# Designing a minibinder, one round at a time

The target is the Mga helix-turn-helix domain-containing protein from Weissella diestrammenae.

Target sequence: MNGEIMEIDNFFLNSRDIEKVQLIEFLLKINESIIEFDTIATEMFLSDYLIKQAVKDINLDALSINLPVLLEVKKRTIIKKPFLSRFINLQLRKLYFEHSENAIFSSHQSLLKKKLRL

Starting binder: SKEEEVERRIEETIKKLPPEEAKEFERIVKKIYDGEKLTDDEGIFLLARGNPFMINVYAEVQEKKAQ

Every structure and binding outcome here is a computed prediction, and nothing has been measured.

## Round 1

Q: What does Pro52Gln, in the binder's fourth helix, do?

A: It is predicted to improve binding and becomes the incumbent, the best design so far. Pro52 only grazes target Gln91, whereas Gln52 rests against target Asn66, plausibly a good partner for a longer, polar side chain.

Elsewhere, binder Ile55, Tyr58 and Gln62 gain contacts with target Pro68, Phe83 and Pro82, respectively. Binder Leu38 loses target Phe87, and binder Asn56 loses target Asn66.

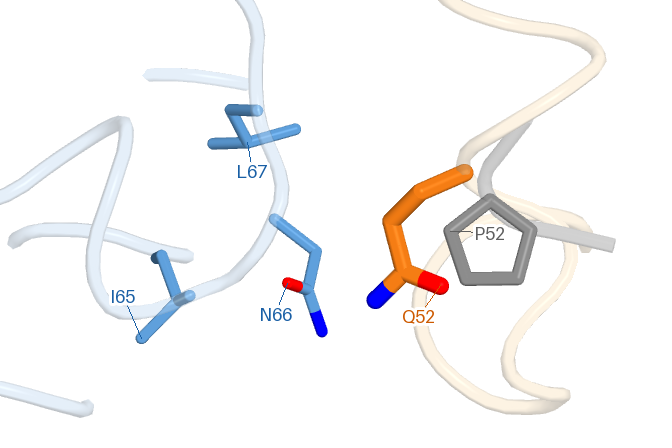
Pro52Gln near target Ile65, Asn66 and Leu67, with the old binder laid onto the new pose (old side chain gray, new orange, target residues blue). In every panel, a dashed line is a polar contact in that particular model; a bond that most other predictions lack is treated as absent in the text.

## Round 2

Q: How does Ile44Arg+Ala59Glu, in helices 3 and 4, fare?

A: It gives a large predicted loss and is dropped. In the incumbent, Ile44 touches target Leu90 and Ala59 touches target Phe83. The variant cannot be placed reliably, so its contacts are unknown. Both swaps bring charge to nonpolar partners, and either could be responsible.

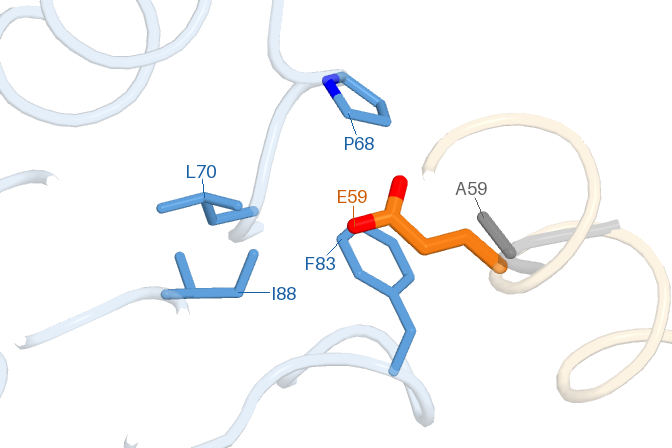
Ala59Glu laid onto the incumbent's pose, near target Pro68, Leu70, Phe83 and Ile88.

## Round 3

Q: What follows from Tyr33Lys+Asn56His, in helices 2 and 4?

A: The variant is predicted to bind much more tightly and becomes the incumbent. Asn56 only brushes target Pro68, while His56 lies against it and hydrogen-bonds to the backbone of target Asn66. Binder Leu38 also regains target Phe87.

Histidine offers both a flat ring and hydrogen-bonding nitrogens, which may suit this target loop. Position 33 has no stable target contact before or after, but this round does not separate the swaps.

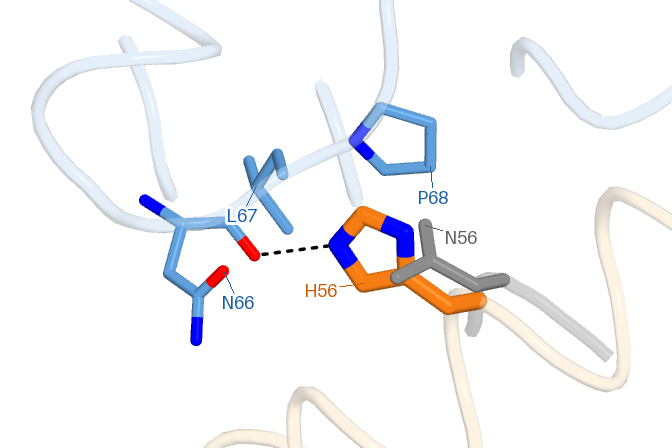
Asn56His beside target Asn66, Leu67 and Pro68.

## Round 4

Q: What happens with Asp40Tyr, in helix 3?

A: It is predicted to impair binding severely, so Asp40 stays. Aspartate sits against target Arg86, while the tyrosine variant has no dependable pose. A small, negative side chain probably suits the positive arginine better than a bulky, neutral ring.

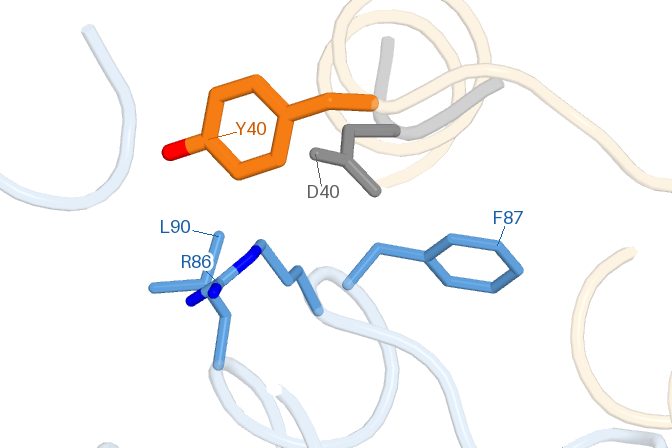
Asp40Tyr with target Arg86, Phe87 and Leu90.

## Round 5

Q: How does Leu47Ser+Ala59Glu, in helices 3 and 4, compare with the incumbent?

A: It is predicted to bind far more weakly and is discarded. Leu47 meets target Phe87 and Gln91, and Ala59 meets target Pro68 and Phe83. The variant's placement is uncertain. Serine removes hydrophobic bulk and glutamate may crowd a nonpolar patch, but their effects cannot be separated.

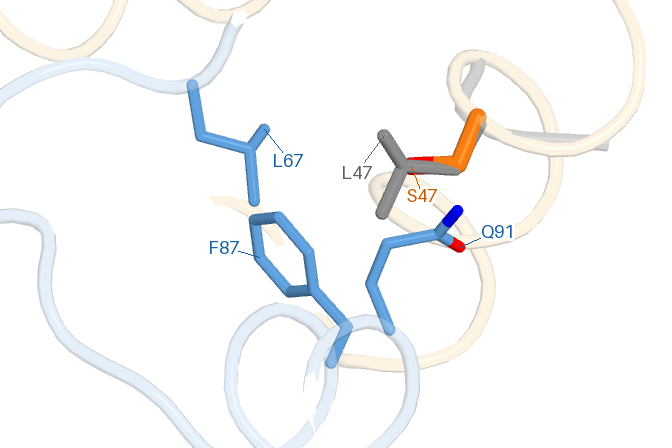
Leu47Ser laid onto the incumbent's pose, near target Leu67, Phe87 and Gln91.

## Round 6

Q: What about Glu63Asp+Ala66Lys, toward the end of helix 4?

A: The pair is predicted to be strongly deleterious, and the incumbent stands. Glu63 forms a salt bridge with target Lys81, and both original residues touch target Pro82. No reliable complex emerges after the swaps. The shorter aspartate may miss its partner, or the added lysine may repel target Lys81.

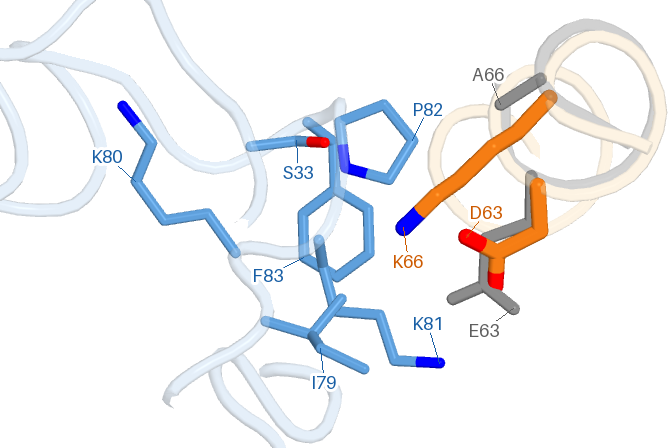
Glu63Asp+Ala66Lys with target residues including Lys80, Lys81, Pro82 and Phe83.

## Round 7

Q: What comes of Leu38Glu+Ile55Val, in a binder loop and helix 4?

A: A large predicted loss rules it out. Both original residues contact target Phe87, and Ile55 also reaches target Pro68. The new arrangement is unresolved. Adding charge beside the aromatic ring, or trimming a carbon from isoleucine, could weaken this hydrophobic cluster.

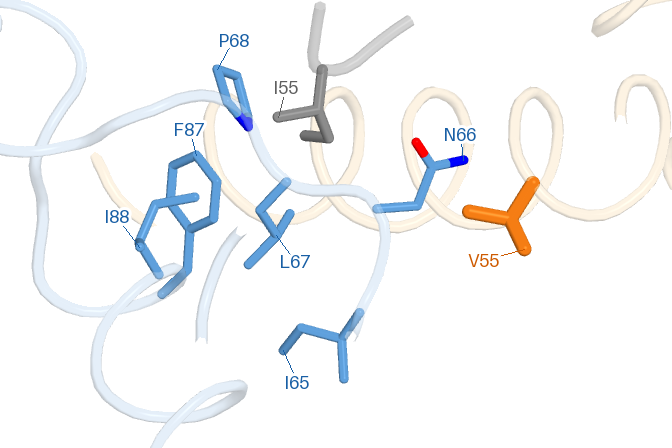
Ile55Val laid onto the incumbent's pose, with target residues including Leu67, Pro68 and Phe87.

## Round 8

Q: What is the effect of Gly43Trp+Glu63Asp, in helices 3 and 4?

A: Predicted binding is much weaker, and neither swap is kept. Gly43 just skims target Phe87, while Glu63 pairs with target Lys81 and touches Pro82. The variant finds no convincing fit. Tryptophan may lack room, though the shortened acid, shared with round 6, could also explain the loss.

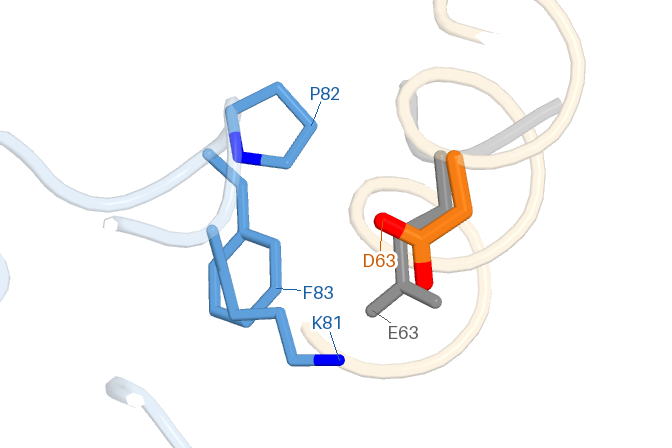
Glu63Asp laid onto the incumbent's pose, near target Lys81, Pro82 and Phe83.

## Round 9

Q: How does Asp40Glu+Gln62Tyr, in helices 3 and 4, turn out?

A: It is predicted to impair binding greatly and is set aside. Asp40 adjoins target Arg86, and Gln62 lies along target Pro82 and Phe83. Their replacements cannot be located with confidence. Both swaps preserve charge but add size, so the trouble may be fit at either site.

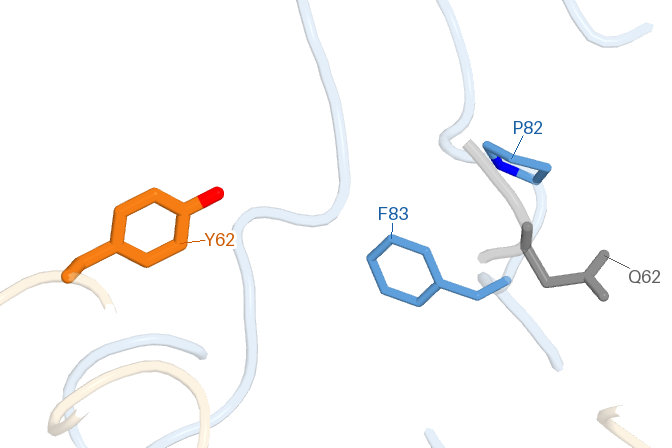
Gln62Tyr laid onto the incumbent's pose, beside target Pro82 and Phe83.

## Round 10

Q: What does Thr39Val+Tyr58Phe+Ala59Met, spanning a binder loop and helix 4, do?

A: It brings a heavy predicted loss, and the incumbent remains. Thr39 grazes target Phe87, Tyr58 contacts target Phe83 and Phe87, and Ala59 nestles against target Pro68 and Phe83. The variant lacks a trustworthy pose. Methionine may be too large, or either lost hydroxyl may matter.

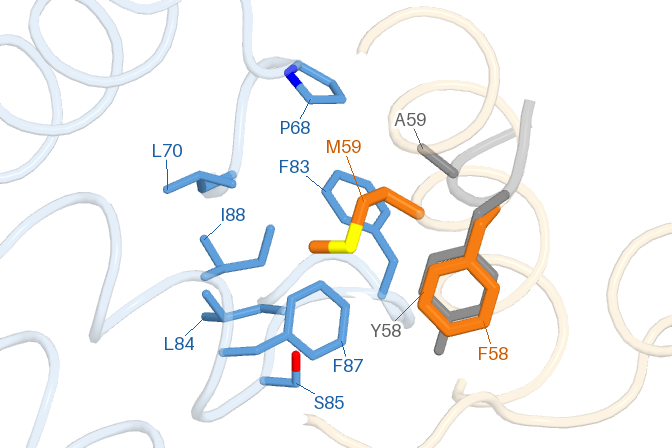
Tyr58Phe+Ala59Met laid onto the incumbent's pose, with target residues including Pro68, Phe83 and Phe87.

## Round 11

Q: Does Gln52Arg, in helix 4, change the prediction?

A: It is predicted to bind far more weakly, so Gln52 stays. Glutamine contacts target Asn66. Arginine keeps that contact, adds target Leu67, and hydrogen-bonds to target Gln91 and the backbone of target Ile65. These contacts do not explain the loss, a reminder that a richer-looking interface need not be a better one.

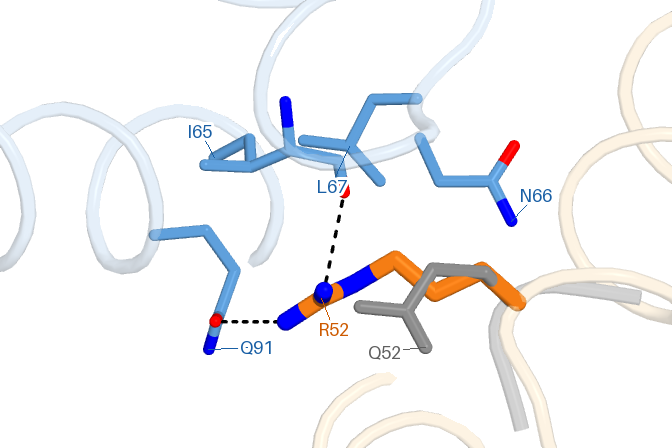
Gln52Arg among target Ile65, Asn66, Leu67 and Gln91.

## Round 12

Q: What happens with Ile55Leu, also in helix 4?

A: The swap is predicted to be highly deleterious and is dropped. Ile55 fits against target Pro68 and Phe87, whereas the leucine variant has no well-defined placement. The two side chains match in size and are both hydrophobic, which suggests that the position of the branch matters.

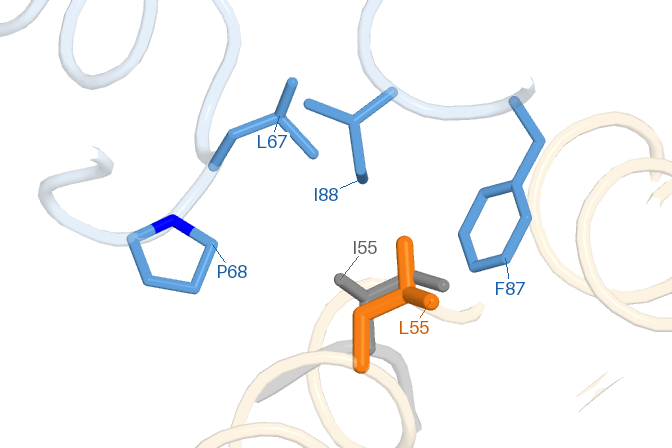
Ile55Leu with target Leu67, Pro68, Phe87 and Ile88.

## Round 13

Q: How does Leu38Gln, in the loop before helix 3, fare?

A: The predicted loss is large, and leucine is retained. Leu38 leans on target Phe87, but with glutamine the complex becomes uncertain. The ring seems to prefer a nonpolar neighbor here, consistent with the glutamate variant in round 7.

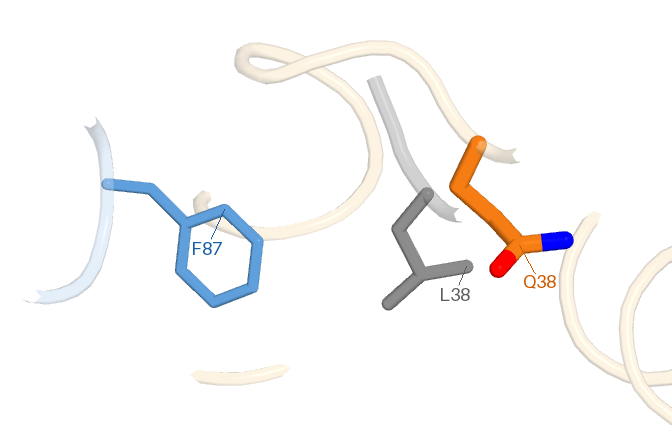
Leu38Gln laid onto the incumbent's pose, beside target Phe87.

## Round 14

Q: What comes of Arg8Lys+Glu26Lys+Ala48Asp, in helices 1, 2 and 3?

A: The combination is predicted to be beneficial, and all three swaps enter the incumbent. Ala48 has no lasting target contact, whereas Asp48 forms a salt bridge with target Lys94. Positions 8 and 26 make no consistent contact in either design. The new charge pair is a plausible explanation, although no variant isolates it.

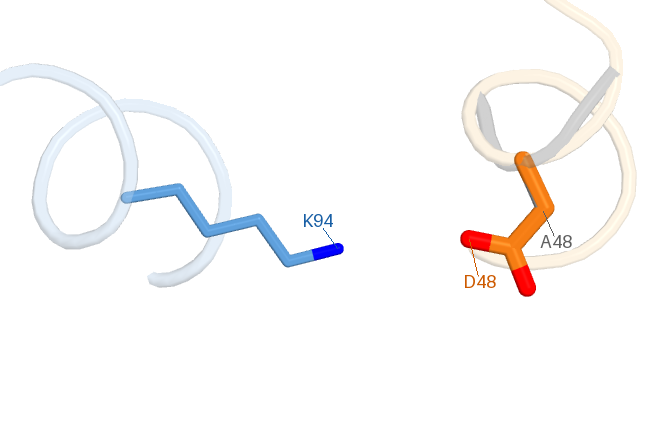
Ala48Asp with target Lys94.

## Round 15

Q: What about Lys37Gly+Ala66Leu, in a binder loop and helix 4?

A: It is predicted to impair binding sharply and is not kept. Both original residues engage target Pro82, Lys37 through a hydrogen bond to its backbone and Ala66 through packing. The variant's contacts cannot be assigned. Glycine may loosen the binder loop, or leucine may crowd the proline.

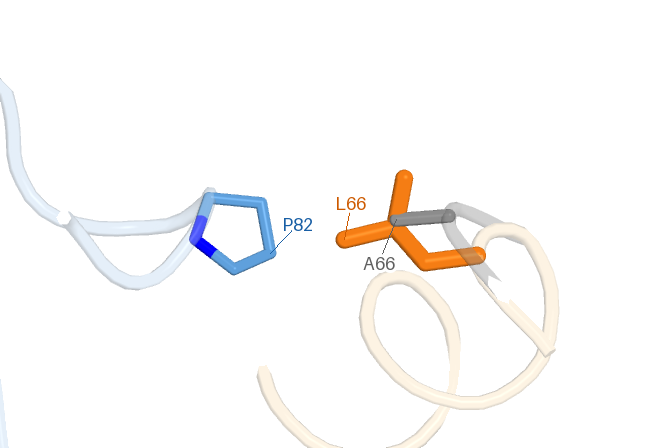
Ala66Leu beside target Pro82.

## Round 16

Q: How does Leu47Ser+Ile55Gln+His56Asn, in helices 3 and 4, compare?

A: Much weaker binding is predicted, so the incumbent holds. Leu47 contacts target Phe87 and Gln91, Ile55 contacts target Leu67, Pro68 and Phe87, and His56 engages target Asn66 and Pro68. The variant yields no credible pose. Lost packing is a likely cause, but no single swap can be blamed.

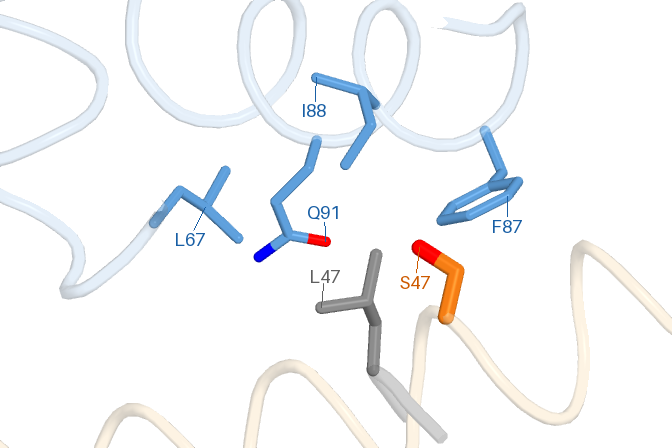
Leu47Ser laid onto the incumbent's pose, near target Leu67, Phe87, Ile88 and Gln91.

## Round 17

Q: What does His56Asn do alone?

A: It causes a large predicted loss, so His56 stays. Histidine hydrogen-bonds to the backbone of target Asn66 and rests on target Pro68, while restoring asparagine leaves the pose in doubt. This isolates position 56 and supports its role in round 3. Asparagine can also form hydrogen bonds, so the ring's reach or packing probably matters.

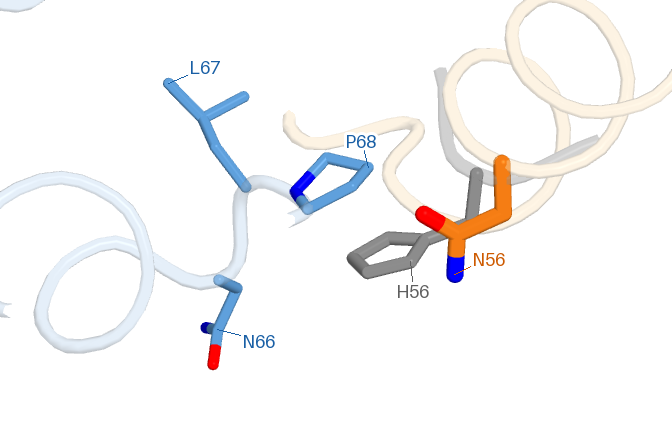
His56Asn beside target Asn66, Leu67 and Pro68.

## Round 18

Q: What is the effect of Val29Ala+Asn51Leu, in helix 2 and the loop before helix 4?

A: The pair is predicted to be neutral, and the incumbent is kept. Neither position holds a stable target contact before or after, which may explain the tolerance. Binder Glu63 picks up a contact with target Pro82, without evident benefit.

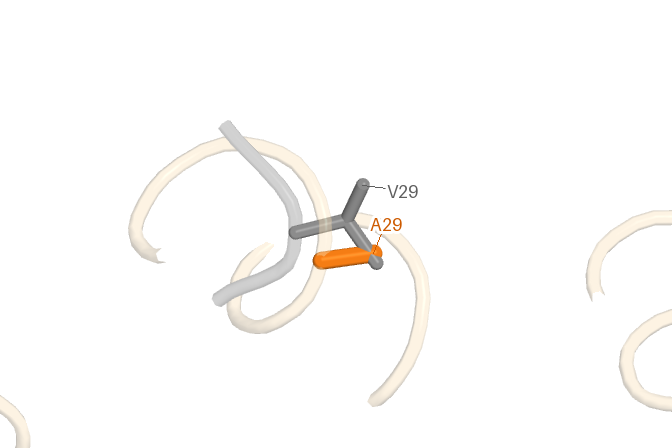
Val29Ala, with no target residue close enough to be drawn.

## The final design and what this target wants

The best design overall comes from round 14 and is predicted to bind much more tightly than the start, with a confidently modelled interface. It carries Arg8Lys+Glu26Lys+Tyr33Lys+Ala48Asp+Pro52Gln+Asn56His.

Final binder: SKEEEVEKRIEETIKKLPPEEAKEFKRIVKKIKDGEKLTDDEGIFLLDRGNQFMIHVYAEVQEKKAQ

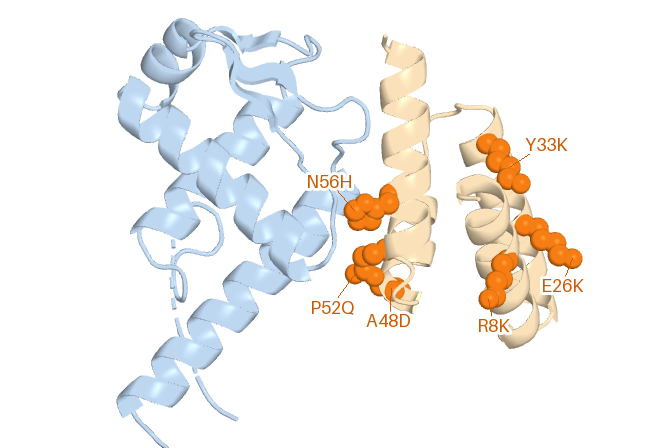
The whole final complex, with the target pale blue, the binder pale orange and side chains that differ from the start as orange spheres.

The predictions favor a closely fitted, largely nonpolar surface over target Pro68, Phe83 and Phe87, supplied by binder Leu38, Leu47, Ile55, Tyr58 and Ala59. Single swaps support a hydrophobic residue at 38 and isoleucine's particular shape at 55. The case for leucine at 47, tyrosine at 58 and a small residue at 59 is less certain, since these change only in combinations.

Along the target loop from Asn66 to Pro68, the predictions favor histidine over asparagine at binder position 56, and glutamine over proline or arginine at 52. Around target Pro82, the final model keeps a hydrogen bond from binder Lys37 and packing from Gln62 and the small Ala66. Acidic side chains complete the interface: binder Asp40, Asp48 and Glu63 pair with target Arg86, Lys94 and Lys81, respectively.

The predictions disfavor variants that put polar or charged groups into the hydrophobic patch, enlarge the small residues facing it, or alter the length of the acids at 40 and 63, though most of this evidence comes from combined swaps. Avoid assuming that a conservative swap is harmless, or that extra contacts mean tighter predicted binding.